The target was a DUF5318 domain-containing protein from Actinomadura.

Target sequence: MRPRLVVDYGLAKRAALAELRSGSLTRDDACDAHPYLLRAAKHHGEPTEAPCPVCERERLTHVTYVYGDELGRYEGRVKATAELAAMDREYGEFRVYVVEVCQSCAWNHLAMSYVLGHGE

Starting nanobody (VHH), numbered sequentially along the chain: EVQLVESGGGVVQPGGSLRLSCAASGFTFSDYSLSWVRQAPGKGPEWVSSILDDEIFILYADSVKGRFTISRDNSKNTLYLQMNSLRPEDTALYYCARDRNFFHNKPGDVSSQGTLVTVSS

The two are predicted to dock like this:
């Protein structure tokens, strides 16, 4: 499996956290994960080793979404990372979005996105 | 001056369609995720759909999945909502919002004033 067009949202995340520390972004605005994301994290989330950067009470969970015209019924669905290698071989170009979420305080942020597909 | 201005509301029969537009100015449109939010009479705001700045990553509320389509054209600084198979319960003031964070539960820091959509037989 060979990701293309990789975007790392680490700089954007650090900027958001700096705004929290300065008070220009409130905790209420940063920790407002949508109920759909919280449900996905609960049922399909994959644990990480990273503590929540806001509450520090829980490890972050990753939720992985897939998008692409050739995915059909799977467009916009949550997938386990283990499924992605098979999808890379089976489908044309699609994007993967990894979202980090804290199930305790509702912090959320994009972590990474990349392109898969055409995996010949 | 940061502005979002929507258009396309009106009265339509159940089963009908409408297309809403939201024109943005005063900020770098392509740097932000955008959302549609609706508010029915006497109710609080209800999130409808969001689209990431890459024009690809999209989420819908369960109540509109399969009927509504969000899109954006970063070259025209415009957000769209195509609403098909409209129902009386879709009646609301619809507005667009600029999001600070794609996966949040409420509208972002800048929103439009709203355009009324009425679905009645």

All structures and effects on binding described here were predicted by computer, and none was measured.

## Candidate 1: positions 52 and 106

The pair p.Leu52Val and p.Lys106Asn lowered predicted affinity, so the starting nanobody remained the parent sequence, the design on which new mutations were made. Its Leu52 had rested against target Tyr97 and Leu110, and its Lys106 had formed a salt bridge with target Asp29. Valine has less reach and asparagine has no charge, so either could have been responsible, but the candidate could not be placed reliably on the target.

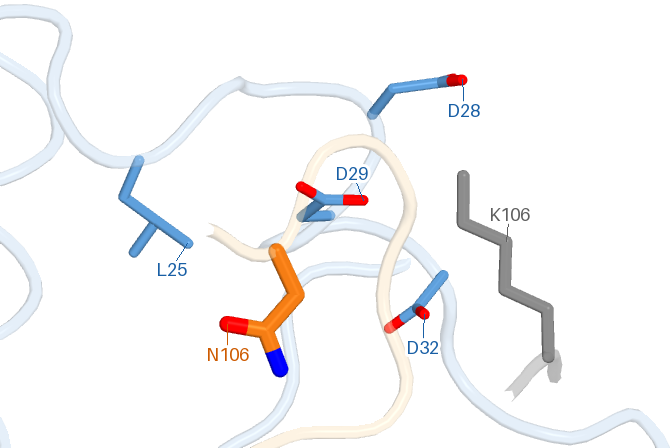
The p.Lys106Asn mutation overlaid on the parent's pose, with the old side chain in gray, the new one in orange and target Leu25, Asp28, Asp29 and Asp32 in blue. In every panel, a dashed line is a polar contact in that particular model; the text goes by what most predictions agree on, which may be fewer bonds.

## Candidate 2: positions 57 and 59

Together, p.Phe57Trp and p.Leu59Asp were expected to reduce affinity and were dropped. Binder Phe57 had lain among target Tyr65, Tyr67, Tyr97 and Leu110, while binder Leu59 only grazed the first two. No dependable binding geometry emerged for the candidate. Tryptophan may have crowded this aromatic patch, or aspartate may have brought an unpaired charge too close to it.

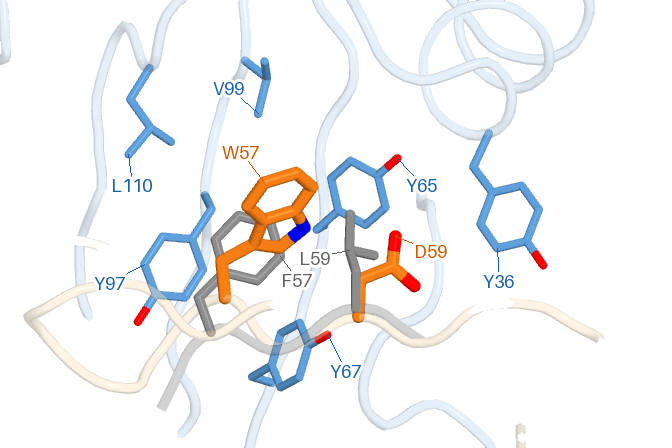
The p.Phe57Trp and p.Leu59Asp mutations on the parent's pose, with target residues including Tyr65, Tyr67 and Tyr97.

## Candidate 3: positions 57 and 100

With p.Phe57Tyr and p.Arg100Ile, predicted affinity was lower, and the parent sequence stood. The first mutation added a hydroxyl to the ring that had occupied the target's tyrosine patch. The second removed the charge that had paired with target Glu19. Both were plausible costs, but the modelled complex was too uncertain to show what replaced those contacts.

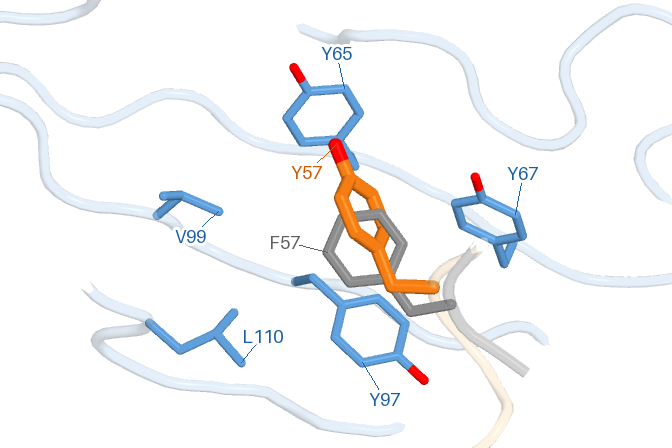
The p.Phe57Tyr mutation on the parent's pose, beside target Tyr65, Tyr67, Tyr97, Val99 and Leu110.

## Candidate 4: position 55

The single mutation p.Glu55Gly was expected to enhance affinity greatly, and it entered the parent sequence. Neither glutamate nor glycine made a lasting contact with the target, so direct interactions did not explain the gain. Position 55 lay between the binder's contacting residues Asp54 and Ile56, where glycine may have allowed an easier backbone turn. Removing a negative charge may also have helped.

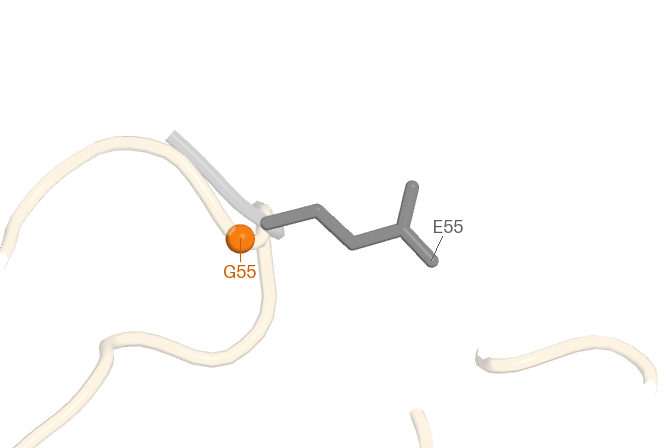
The p.Glu55Gly mutation, with no target residue near enough to be drawn.

## Candidate 5: position 52

Predicted affinity fell with p.Leu52Phe, which was not kept. Leucine had touched both Tyr97 and Leu110 on the target's strands, whereas phenylalanine met only Leu110. Since both side chains are hydrophobic, the difference probably lay in shape, with branched leucine fitting against two neighbours better than a flat, rigid ring could.

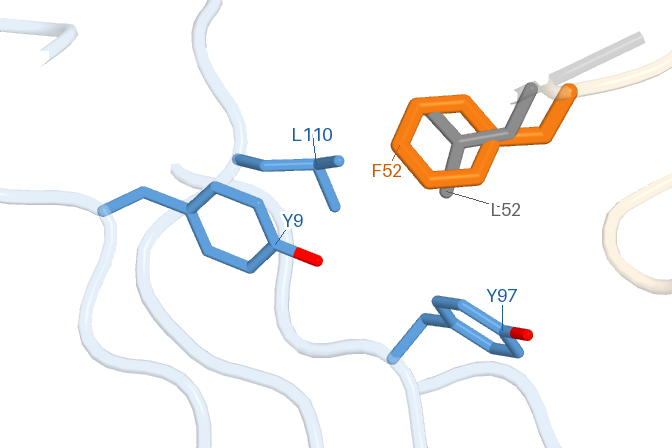
The p.Leu52Phe mutation with target Tyr9, Tyr97 and Leu110.

## Candidate 6: position 103

The candidate carrying p.Phe103Tyr had lower predicted affinity than the parent sequence and was set aside. Both residues made a main-chain hydrogen bond with target His34 and lay against target Leu37. Tyrosine, however, gave up the contact with target Val99 and leaned on His34 instead. Its hydroxyl probably suited this nonpolar site poorly, because burying a polar group is costly without a partner for it.

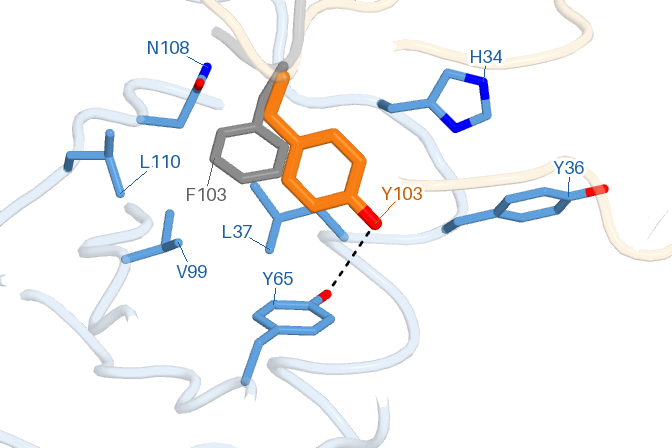
The p.Phe103Tyr mutation among target residues including His34, Leu37 and Val99.

## Candidate 7: positions 102 and 106

Combining p.Phe102Pro with p.Lys106Arg raised predicted affinity, and both were carried forward. Binder Arg106 kept the salt bridge to target Asp29, although it lacked lysine's hydrogen bond to the backbone of target Asp28 and its close packing against both aspartates. Position 102 had no stable target contact in either form, but the adjacent Phe103 gained one with target Leu110. Proline may have stiffened the loop in a useful shape, though its contribution was not separated from arginine's.

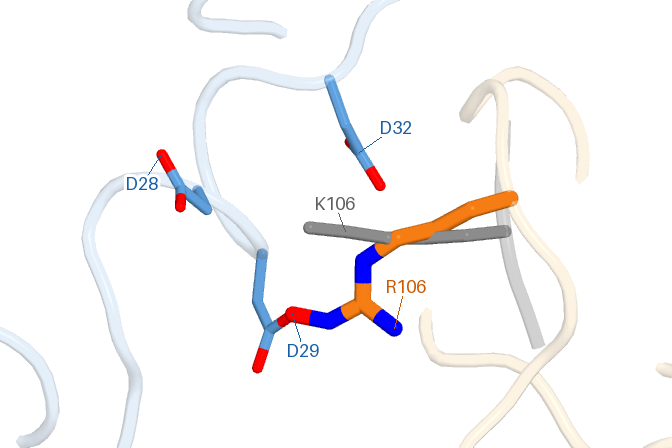
The p.Lys106Arg mutation with target Asp28, Asp29 and Asp32.

## Candidate 8: positions 52 and 103

The mutations p.Leu52Val and p.Phe103Gln were expected to reduce affinity sharply and were discarded. In the parent sequence, Leu52 spanned target Tyr97 and Leu110, and Phe103 nestled among target Leu37, Val99, Asn108, His109 and Leu110. The candidate had no well-defined position on the target. Shortening one hydrophobic side chain while making the other polar probably weakened two anchors at once.

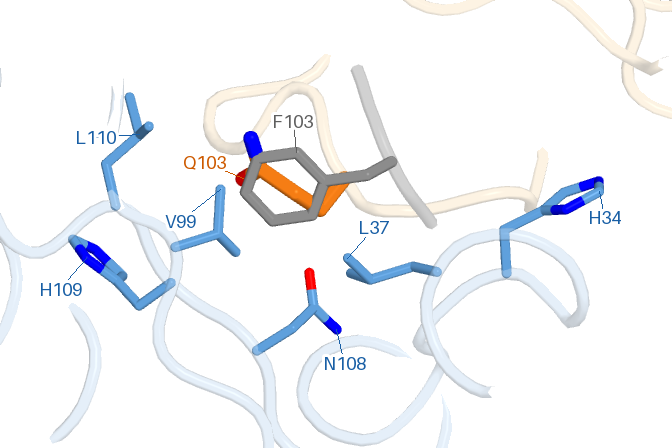
The p.Phe103Gln mutation with target His34, Leu37, Val99, Asn108, His109 and Leu110.

## Candidate 9: positions 58 and 104

After p.Ile58Thr and p.His104Ser, predicted affinity was higher, and this candidate became the parent sequence. Threonine preserved the backbone hydrogen bond from position 58 to target Tyr67. Binder His104 had only brushed target Asp32 and His34, whereas serine hydrogen-bonded to Asp32. Nearby, binder Asn105 gained contact with target His34, and binder Arg106 with target Asp28. The small serine may have let the loop settle closer, although threonine could also have contributed.

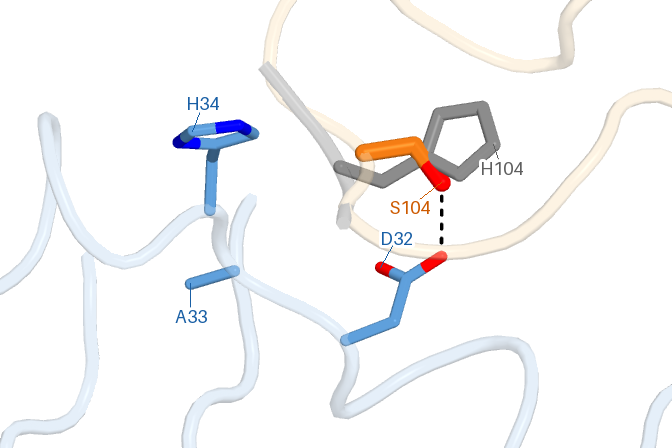
The p.His104Ser mutation beside target Asp32, Ala33 and His34.

## Candidate 10: positions 101 and 104

Introducing p.Asn101Gly and p.Ser104Arg lowered predicted affinity, leaving the parent sequence unchanged. Glycine lost the hydrogen bond to target Asn108, and arginine exchanged serine's bond to target Asp32 for bonds to the backbone of target Asp29 and Ala30. Binder Phe103 also parted from target Asn108, His109 and Leu110 and met Tyr65. Further new contacts, from binder Phe57 to target Leu110 and binder Asn105 to target Asp32, apparently did not compensate for what may have been a displaced loop.

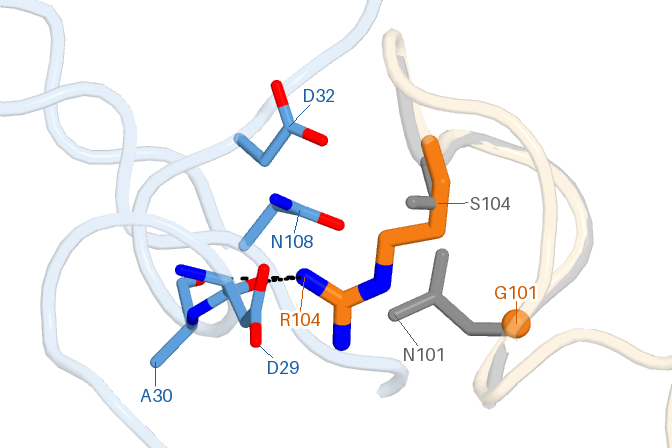
The p.Ser104Arg and p.Asn101Gly mutations with target Asp29, Ala30, Asp32 and Asn108.

## Candidate 11: positions 52 and 103

For p.Leu52Trp with p.Phe103Met, predicted affinity was far lower, and neither was retained. Tryptophan, like phenylalanine before it, touched target Leu110 but not Tyr97, and binder Asp54 also stopped resting against that tyrosine. Methionine reached only target Leu37 and Tyr65, and the main-chain hydrogen bond to target His34 disappeared. A flexible chain seemed a poor substitute for the ring, though the loss could not be divided between the two sites.

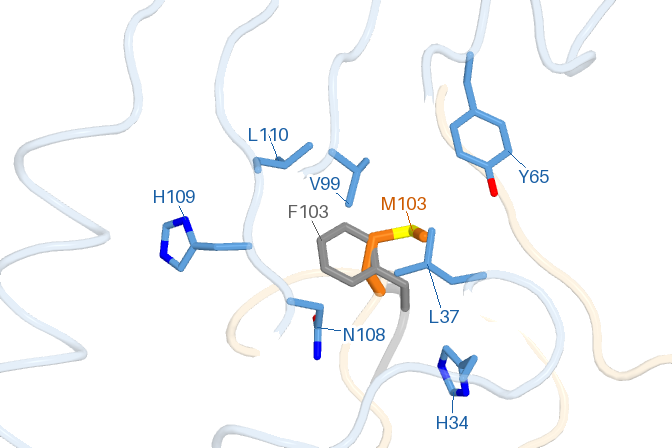
The p.Phe103Met mutation with target residues including His34, Leu37, Tyr65 and Val99.

## Candidate 12: position 57

The mutation p.Phe57Met left predicted affinity essentially unchanged, so the parent sequence kept phenylalanine. Methionine maintained the contacts with target Tyr65, Tyr67 and Tyr97 and lost only Val99. Its sulfur-containing side chain generally sits well against aromatic rings, and the result suggested that this patch did not require a ring from the binder.

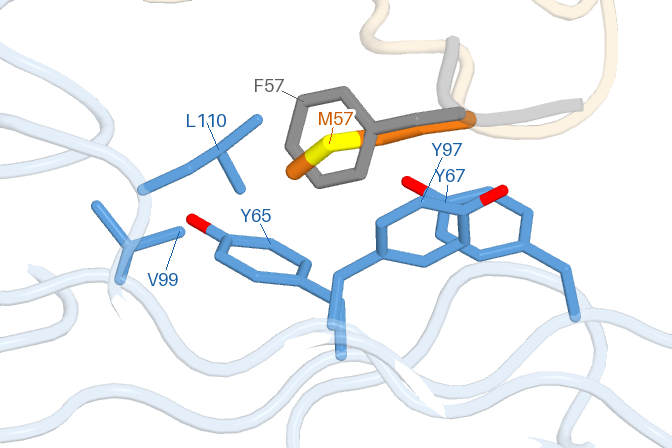
The p.Phe57Met mutation with target Tyr65, Tyr67, Tyr97, Val99 and Leu110.

## Candidate 13: positions 105 and 106

The pair p.Asn105Asp and p.Arg106Lys gave about the same predicted affinity and was not adopted. Aspartate reproduced asparagine's main-chain hydrogen bond with target Asp32 and its contacts with target His34 and Pro35. Lysine, like arginine, lay along target Asp28 and Asp32 and formed a salt bridge with Asp29. Preserving shape at 105 and positive charge at 106 appeared sufficient, unless opposing effects had cancelled.

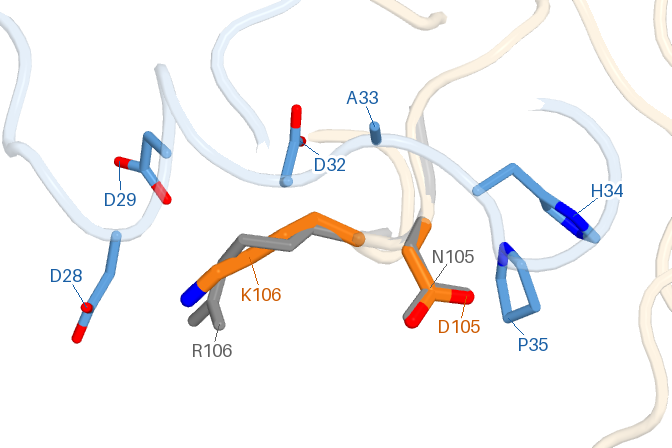
The p.Asn105Asp and p.Arg106Lys mutations with target Asp28, Asp29 and Asp32 through Pro35.

## Candidate 14: positions 52 and 105

Pairing p.Leu52Tyr with p.Asn105Pro was expected to reduce affinity substantially, and the parent sequence stood. Tyrosine, like the other aromatic residues at 52, kept target Leu110 and lost Tyr97. Proline, which has no amide hydrogen to donate, lost the main-chain bond with target Asp32 and the contact with Pro35, retaining only His34. Binder Phe103 also left target Asn108 and His109. These losses seemingly outweighed new interactions of binder Phe57 with target Leu110, and of binder Arg106 with the target's Asp28 backbone and Asp32 carboxylate.

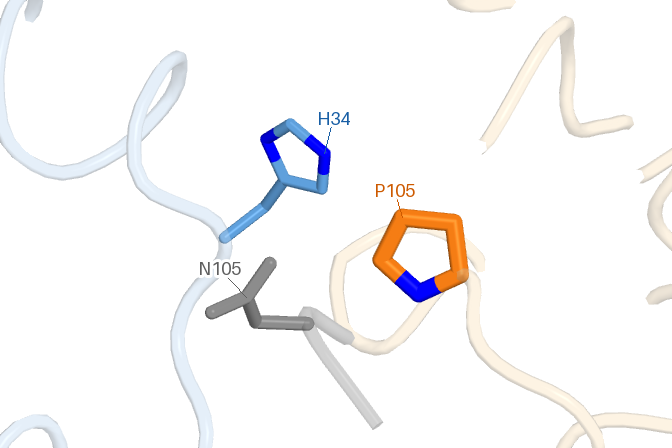
The p.Asn105Pro mutation near target His34, with the parent overlaid on the candidate's pose.

## Candidate 15: position 54

Predicted affinity dropped steeply with p.Asp54Leu, which was rejected. Aspartate had both hydrogen-bonded to target Tyr97 and rested against it, whereas leucine made no persistent target contact. A new contact between binder Arg100 and target Leu25 did not offset this. Because the mutation came alone, it pointed to the value of a polar partner for Tyr97, a role leucine could not fill.

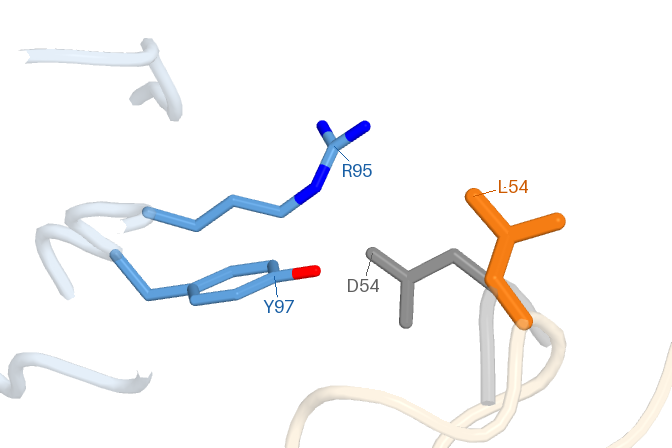
The p.Asp54Leu mutation with target Arg95 and Tyr97.

## The resulting design

Candidate 9 was the best overall, carrying p.Glu55Gly, p.Ile58Thr, p.Phe102Pro, p.His104Ser and p.Lys106Arg. Its predicted affinity was far higher than that of the starting nanobody, and its interface was modelled with confidence.

Final sequence: EVQLVESGGGVVQPGGSLRLSCAASGFTFSDYSLSWVRQAPGKGPEWVSSILDDGIFTLYADSVKGRFTISRDNSKNTLYLQMNSLRPEDTALYYCARDRNPFSNRPGDVSSQGTLVTVSS

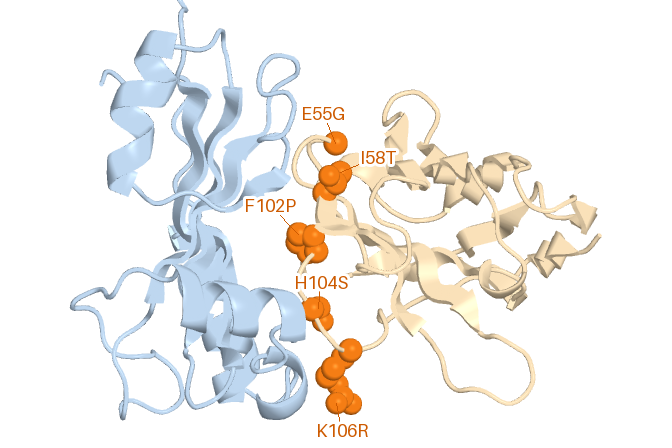
The whole final complex, with the target in pale blue, the binder in pale orange and side chains that differ from the start as orange spheres.

Against the target's strands, the predictions favored a binder with leucine at 52 to span Tyr97 and Leu110, aspartate at 54 to hydrogen-bond with Tyr97, and phenylalanine or methionine at 57 in the tyrosine patch. Glycine was strongly preferred to glutamate at 55, despite making no steady contact. Binder Trp47, Ile56 and Asp62 also met the target but were never varied.

In the binder's long loop, the predictions favored phenylalanine at 103 against target Leu37 and Val99. Around it, they favored hydrogen bonds from Asn101 to target Asn108 and from Ser104 and the backbone of 105 to target Asp32, with a positive charge at 106 facing target Asp29. These surrounding preferences, like those for binder Thr58 and Pro102, rested on paired mutations.

The clearest choices to avoid were an aromatic ring at 52, leucine at 54 and tyrosine at 103. With less certainty, the predictions also disfavored valine at 52, tryptophan or tyrosine at 57, glutamine or methionine at 103, and proline at 105.